# Side-chain replacements in a minibinder against a CRAL-TRIO domain-containing protein

The target was a CRAL-TRIO domain-containing protein from a viral metagenome.

Target sequence: MNGIIVDKNIMTIDIITLLNLRSNNISDNTIINHISSFLQSINVLIINIGKTLTISKIEKNLSFIKKIAIMFYSFQDLNIKSCKLINTPSSFSSIFKFVKPLLTKNALDVIEFEAAPKSECLF

Starting binder: DLDLSDLFSPEEQRAIEAYIRRKMREHPEFARYYRRNMRKLRRGSRRIRRILKTIHLSAYLPVAQANR

Co-folded model of the target and the binder:
């Protein structure tokens, strides 16, 4: 499926590509079921956010974001050891600071930002 | 405050609220952590608060339904 690449124990998800699938009438359940079929077999999750992702785009797809979040939190025994969020827009890390406290401890222990555009120099 | 009825049913929202209230009573350290972070969320615009609250409720819905 475009936007989801599984190589052994590593899953890569391209968020903008998945949102484009929805715009081309691929059902949310089709996407969710595909991702779900690999979740218990992977150790590494890479989520490509994409620098062009906007708040407006997220808001328009909020029901899908909800389903993705629920899918991840529905599994009690995931073996995900590392989850990297890459290519994040500059505003994303600020928003995620508010999300982190609302996540479960297991999620917090594995999520890292990767290759944020030197936003750590940030102010 | 924010209306999320288009994303979560009243039953789902009640289940999440009940779970969070119980967890806050049973774990004072969680209660302090939760209150501190909910205060931070009030700083955002209505759009950002709606997004963040959706993610928040989504994180707790499965465990709230499993522990009913």
């Amino acid at each position: 499926m475009n936007g989801i690449i599984v190589d052994k124990n590593i899953m890569t998800i391209d968020i903008i590509t998945l949102l484009n699938l929805r715009s081309n009438n691929i059902s949310d359940n089709t996407i969710i079921n595909h991702i779900s079929s690999f979740l218990q077999s992977i150790n590494v999750l890479i989520i490509n956010i994409g620098k062009t992702l906007t708040i407006s785009k997220i808001e328009k797809n909020l029901s899908f974001i909800k389903k993705i979040a629920i899918m991840f939190y529905s599994f009690q025994d995931l073996n995900i050891k590392s989850c990297k969020l890459i290519n994040t827009p500059s505003s994303f890390s600020s928003i995620f600071k508010f999300v982190k406290p609302l996540l479960t401890k297991n999620a917090l222990d594995v999520i890292e930002f990767e290759a944020a555009p030197k936003s750590e120099c940030l102010f | 405050d924010l209306d999320l009825s288009d994303l979560f049913s009243p039953e789902e929202q009640r289940a999440i609220e009940a779970y969070i209230r119980r967890k806050m009573r049973e774990h004072p350290e969680f209660a302090r952590y939760y209150r501190r972070n909910m205060r931070k969320l009030r700083r955002g615009s209505r759009r950002i608060r709606r997004i963040l609250k959706t993610i928040h409720l989504s994180a707790y819905l499965p465990v709230a339904q499993a522990n009913r």

Nothing was measured in the lab: every structure and outcome here is a computer prediction.

## L to V at positions 2 and 7

This mutant outperformed the starting design in silico and became the current lead. Both positions lay in the binder's opening loop, where 2 made no lasting contact. V7 kept the backbone hydrogen bond to target K66, stayed against target L62, and traded packing against target S63 for K66. Binder E12 and R50 gained salt bridges to target K66 and E59, respectively, which may have helped.

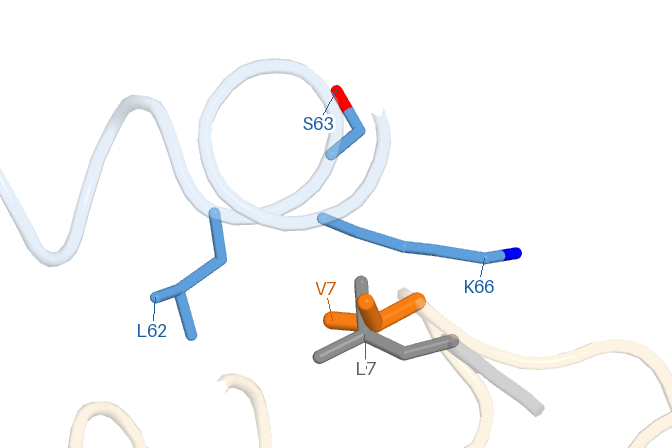
Binder L to V at position 7 near target L62, S63 and K66, with the old side chain gray, the new orange and target residues blue. The close-ups each come from a single predicted structure, whose polar contacts are dashed; the text counts only contacts that most of the models share.

## L to V at position 41, G to H at 44, H to M at 56

Computed binding went up, and all three replacements were carried forward. Position 41, in helix 2, remained off the interface, while loop residue H44 reached target F98. In helix 3, M56 met target L102 as histidine had, but with a nonpolar side chain plausibly better suited to leucine. No replacement could be credited individually.

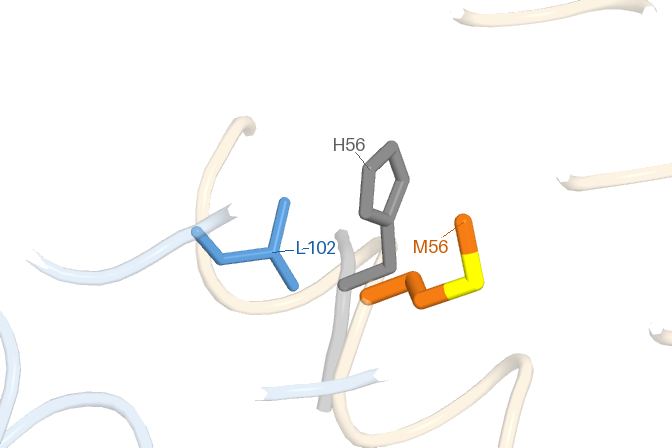
Binder H to M at position 56, beside target L102.

## R to N at position 50, S to W at 58

The mutant scored far below the current lead and could not be placed reliably on the target. In helix 3, R50 had paired with target E59 and leaned on target L62, while S58 had touched target Y73. Losing the charge or adding tryptophan's bulk could have been responsible.

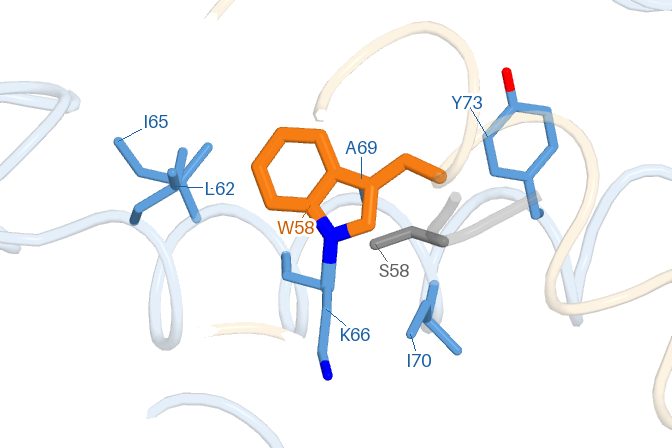
Binder S to W at position 58, with target K66, A69, I70 and Y73 among its neighbors.

## I to N at position 51

This replacement was predicted to be very harmful. From helix 3, isoleucine had nestled among target I55, I58, E59 and L62. Asparagine retained only I58, and the binder moved. A polar amide was probably a poor match for this largely greasy pocket.

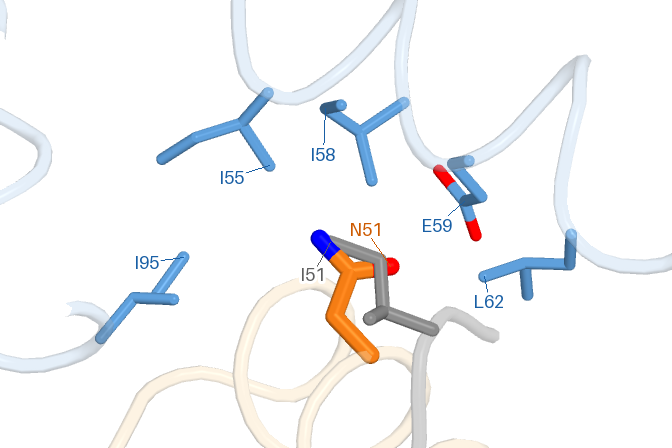
Binder I to N at position 51, amid target I55, I58, E59, L62 and I95.

## F to R at position 8, I to T at 55, A to L at 59, L to M at 61

The set was computed to be strongly unfavorable, leaving no trustworthy binding arrangement. Loop residue F8 had rested against target K66, which arginine might repel. In helix 3, binder I55 had contacted target V99 and Y73, A59 had met Y73, and L61 was peripheral. Polar threonine beside V99 was another suspect.

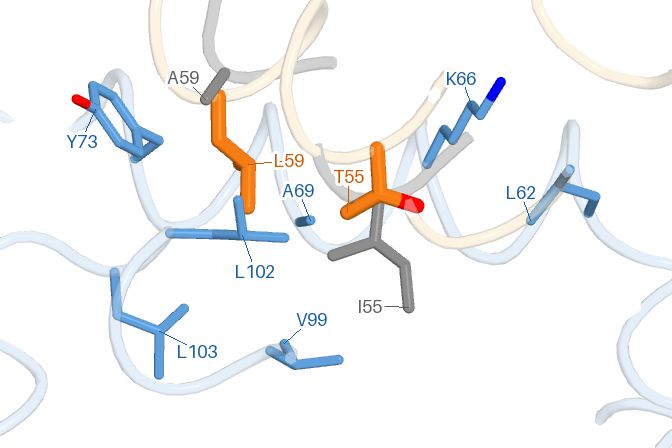
Binder A to L at position 59 and I to T at 55, near target Y73, V99 and L102.

## A to I at position 59

The replacement was predicted to be harmless, but no improvement, and was not kept. Isoleucine reached target L102 as well as Y73. However, binder I55 lost its backbone hydrogen bond to Y73, perhaps offsetting the added packing.

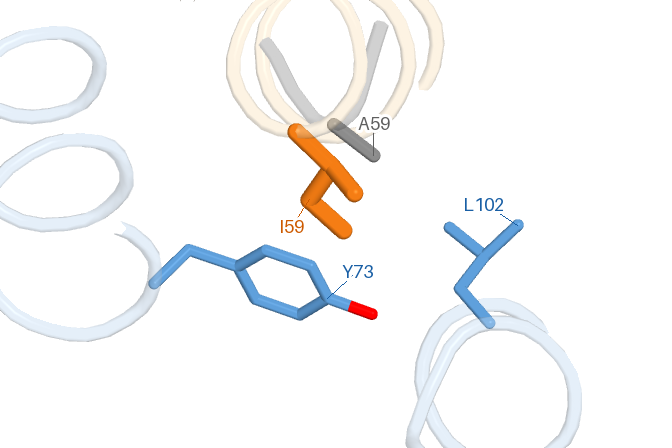
Binder A to I at position 59, with target Y73 and L102.

## N to A at position 37, K to T at 40, A to I at 59, V to E at 63

Together these were predicted to be helpful, and the mutant became the current lead. In helix 2, A37 gained contact with target F98, which position 40 still only grazed. Binder I59 again spanned target Y73 and L102, while E63, in helix 3, found no regular partner. Since I59 alone had been neutral, the gain presumably needed at least one other replacement.

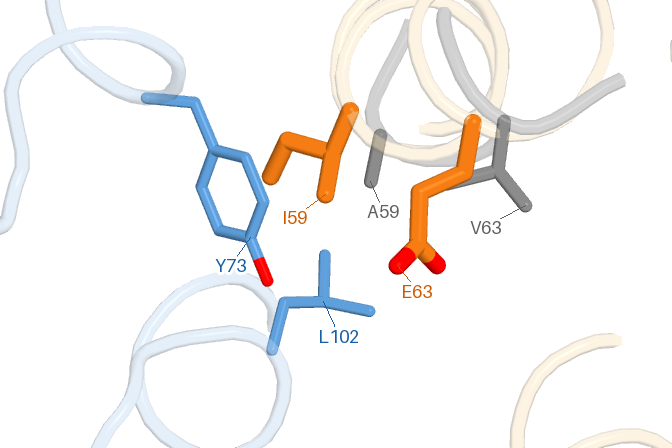
Binder A to I at position 59 and V to E at 63, with target Y73 and L102.

## F to I at position 8, E to D at 12

Computed binding fell sharply. Binder I8 only brushed target K66, and the shorter D12, in helix 1, lost glutamate's salt bridge to it. Binder V7 also stopped packing there, suggesting that the hold on this lysine had loosened as a whole.

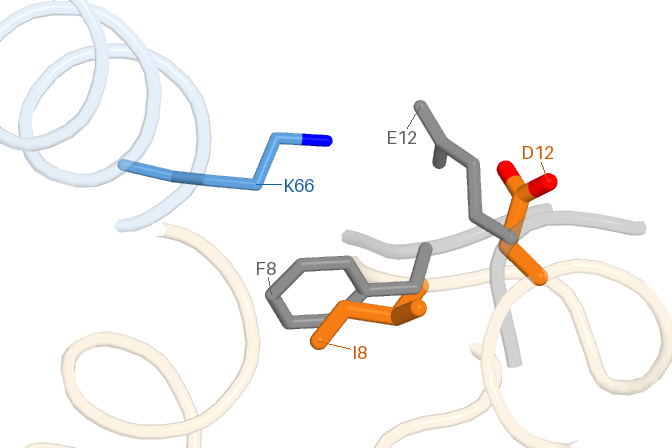
Binder F to I at position 8 and E to D at 12, around target K66.

## H to M at position 44

This mutant underperformed in silico. Histidine had been skimming target S94, and methionine lay against target F98 instead. Meanwhile, binder A37 and V41 left F98, and R47 lost its salt bridge to target E59. The new contact apparently cost more than it brought.

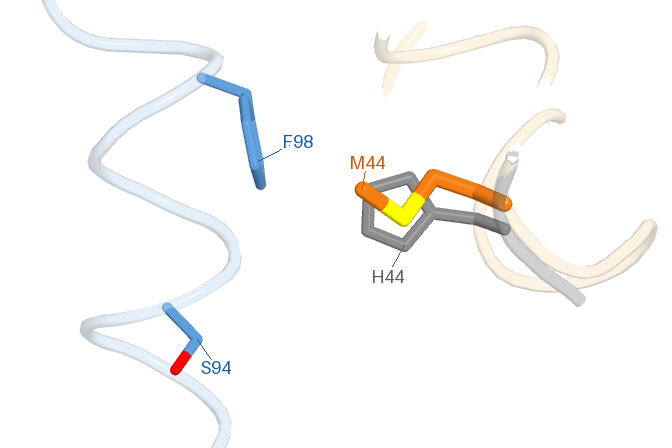
Binder H to M at position 44, near target S94 and F98.

## I to V at position 51, M to Y at 56, S to E at 58, I to G at 59

These helix 3 replacements scored far below the current lead. Binder V51 no longer reached target L62 or I95, Y56 lost target F98, and G59 gave up target L102 and most contact with Y73. Binder E58 added target A69, but thinner hydrophobic packing elsewhere probably dominated.

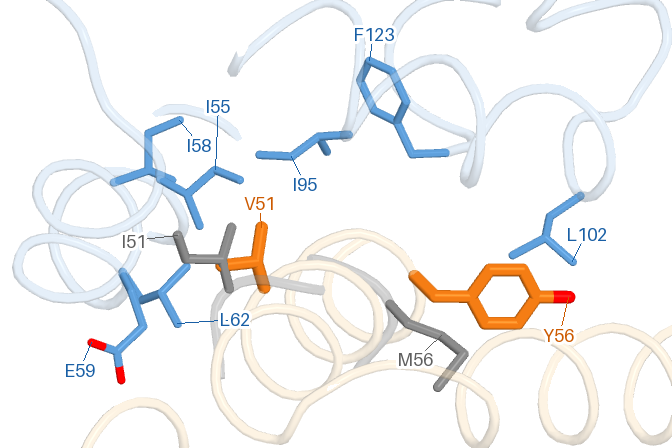
Binder I to V at position 51 and M to Y at 56, near target I58, L62, I95 and L102.

## F to V at position 8, I to V at 55, M to S at 56

The combination was computed to be highly unfavorable. Binder V8 made only glancing contact with target K66. V55 still met target V99, but S56 kept only target L102, losing F98. Each side chain had shrunk, presumably burying less nonpolar surface.

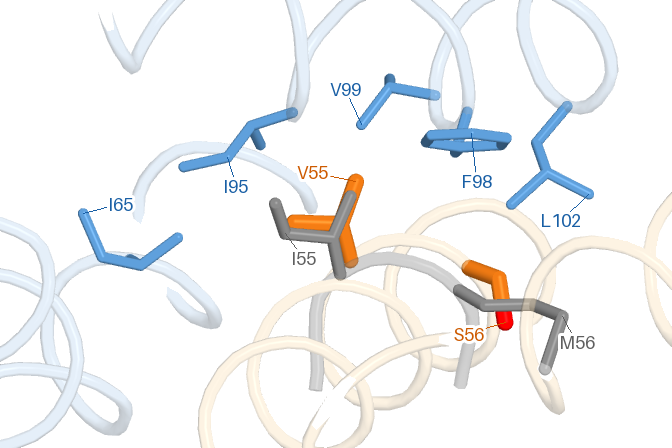
Binder I to V at position 55 and M to S at 56, facing target F98, V99 and L102.

## E to P at position 12, L to F at 52, L to D at 61

Computed binding dropped steeply, and no credible complex emerged. Proline removed the acid that paired with target K66 and could have distorted helix 1. In helix 3, phenylalanine might have crowded L52's site against target I95 and F98, while aspartate put a charge near target I70. The cause remained unresolved.

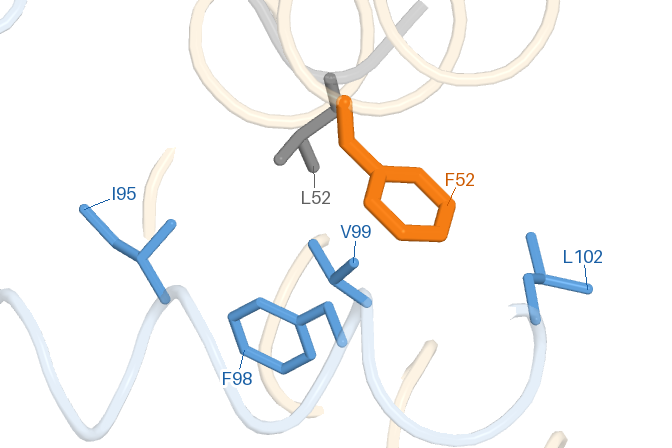
Binder L to F at position 52, with target I95, F98, V99 and L102.

## R to H at position 47, T to V at 54, S to P at 58, P to L at 62

This helix 3 mutant scored below the current lead. Binder H47 swapped arginine's salt bridge to target E59 for a hydrogen bond and lost target I55 and S56. Binder V54, P58 and L62 all reached new target residues, but the binder changed position. The lost charge pair or a proline within the helix may have outweighed those additions.

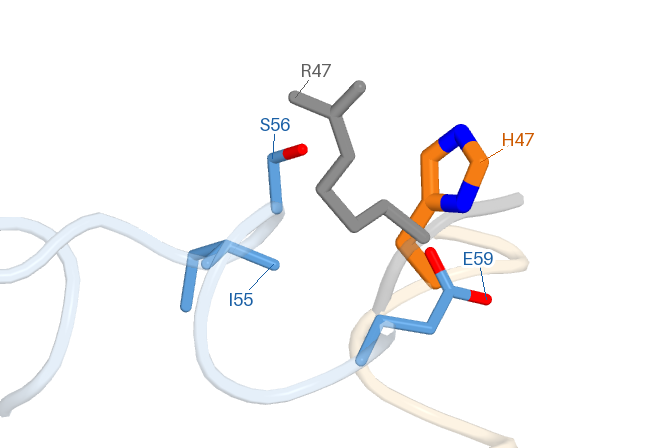
Binder R to H at position 47, beside target I55, S56 and E59.

## P to V at position 62

The replacement was computed to be favorable and was adopted. Valine kept proline's contact with target I70 and added Y73, while binder E63 now lay against that tyrosine and hydrogen-bonded to it. Removing proline may have let this end of helix 3 settle more closely.

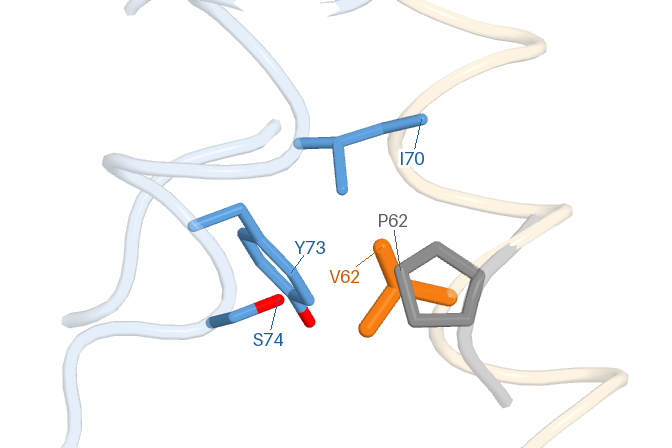
Binder P to V at position 62, near target I70, Y73 and S74.

## I to L at position 55, M to D at 56, E to H at 63

This mutant underperformed badly in silico. Binder L55 contacted target I65 instead of V99, D56 lost target F98 and scarcely reached L102, and H63 lost glutamate's hold on target Y73. Placing a carboxylate against a hydrophobic patch was a likely contributor.

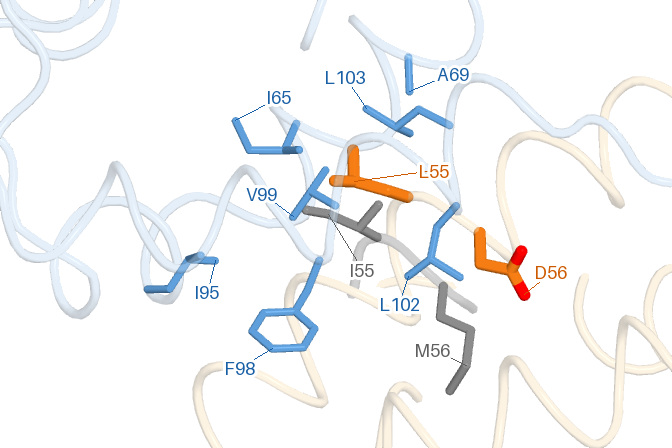
Binder I to L at position 55 and M to D at 56, near target I65, F98, V99 and L102.

## A to L at position 37, R to H at 46, I to L at 55, M to I at 56

The set was predicted to be harmful. Binder L37 and L55 preserved contact with target F98 and V99, respectively. However, H46, in helix 3, lost arginine's salt bridge to target E59, and I56 kept target L102 without F98. Either loss could have mattered.

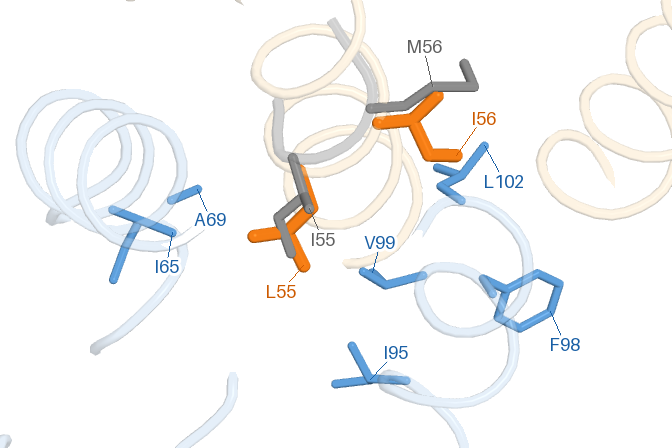
Binder I to L at position 55 and M to I at 56, near target F98, V99 and L102.

## What the predictions favor

The best design was the mutant made by P to V at position 62. It scored far above the start, with a confidently modelled interface.

Final binder: DVDLSDVFSPEEQRAIEAYIRRKMREHPEFARYYRRAMRTVRRHSRRIRRILKTIMLSIYLVEAQANR

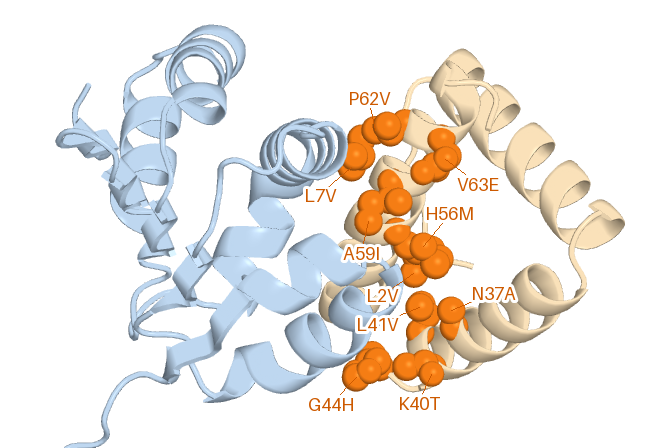
The final complex, target pale blue and binder pale orange, with side chains that differ from the start as orange spheres.

The predictions favored a hydrophobic face on helix 3. Binder I51 filled the pocket around target I58, L62 and I95, while binder L52, I55 and M56 covered target F98, V99 and L102. Binder V62 suited target I70 and Y73, supported by I59 and E63.

Complementary charges flanked this face. Binder arginines 46, 47 and 50 paired with target E59, and binder E12 paired with target K66, alongside the aromatic F8 and the backbone of V7.

The clearest things to avoid were a polar residue at binder position 51 and methionine at 44. Smaller side chains at 8, departures from methionine at 56 and loss of the salt bridges also accompanied poorer predictions, though always with other replacements. Extra contacts alone were no guarantee of better computed binding.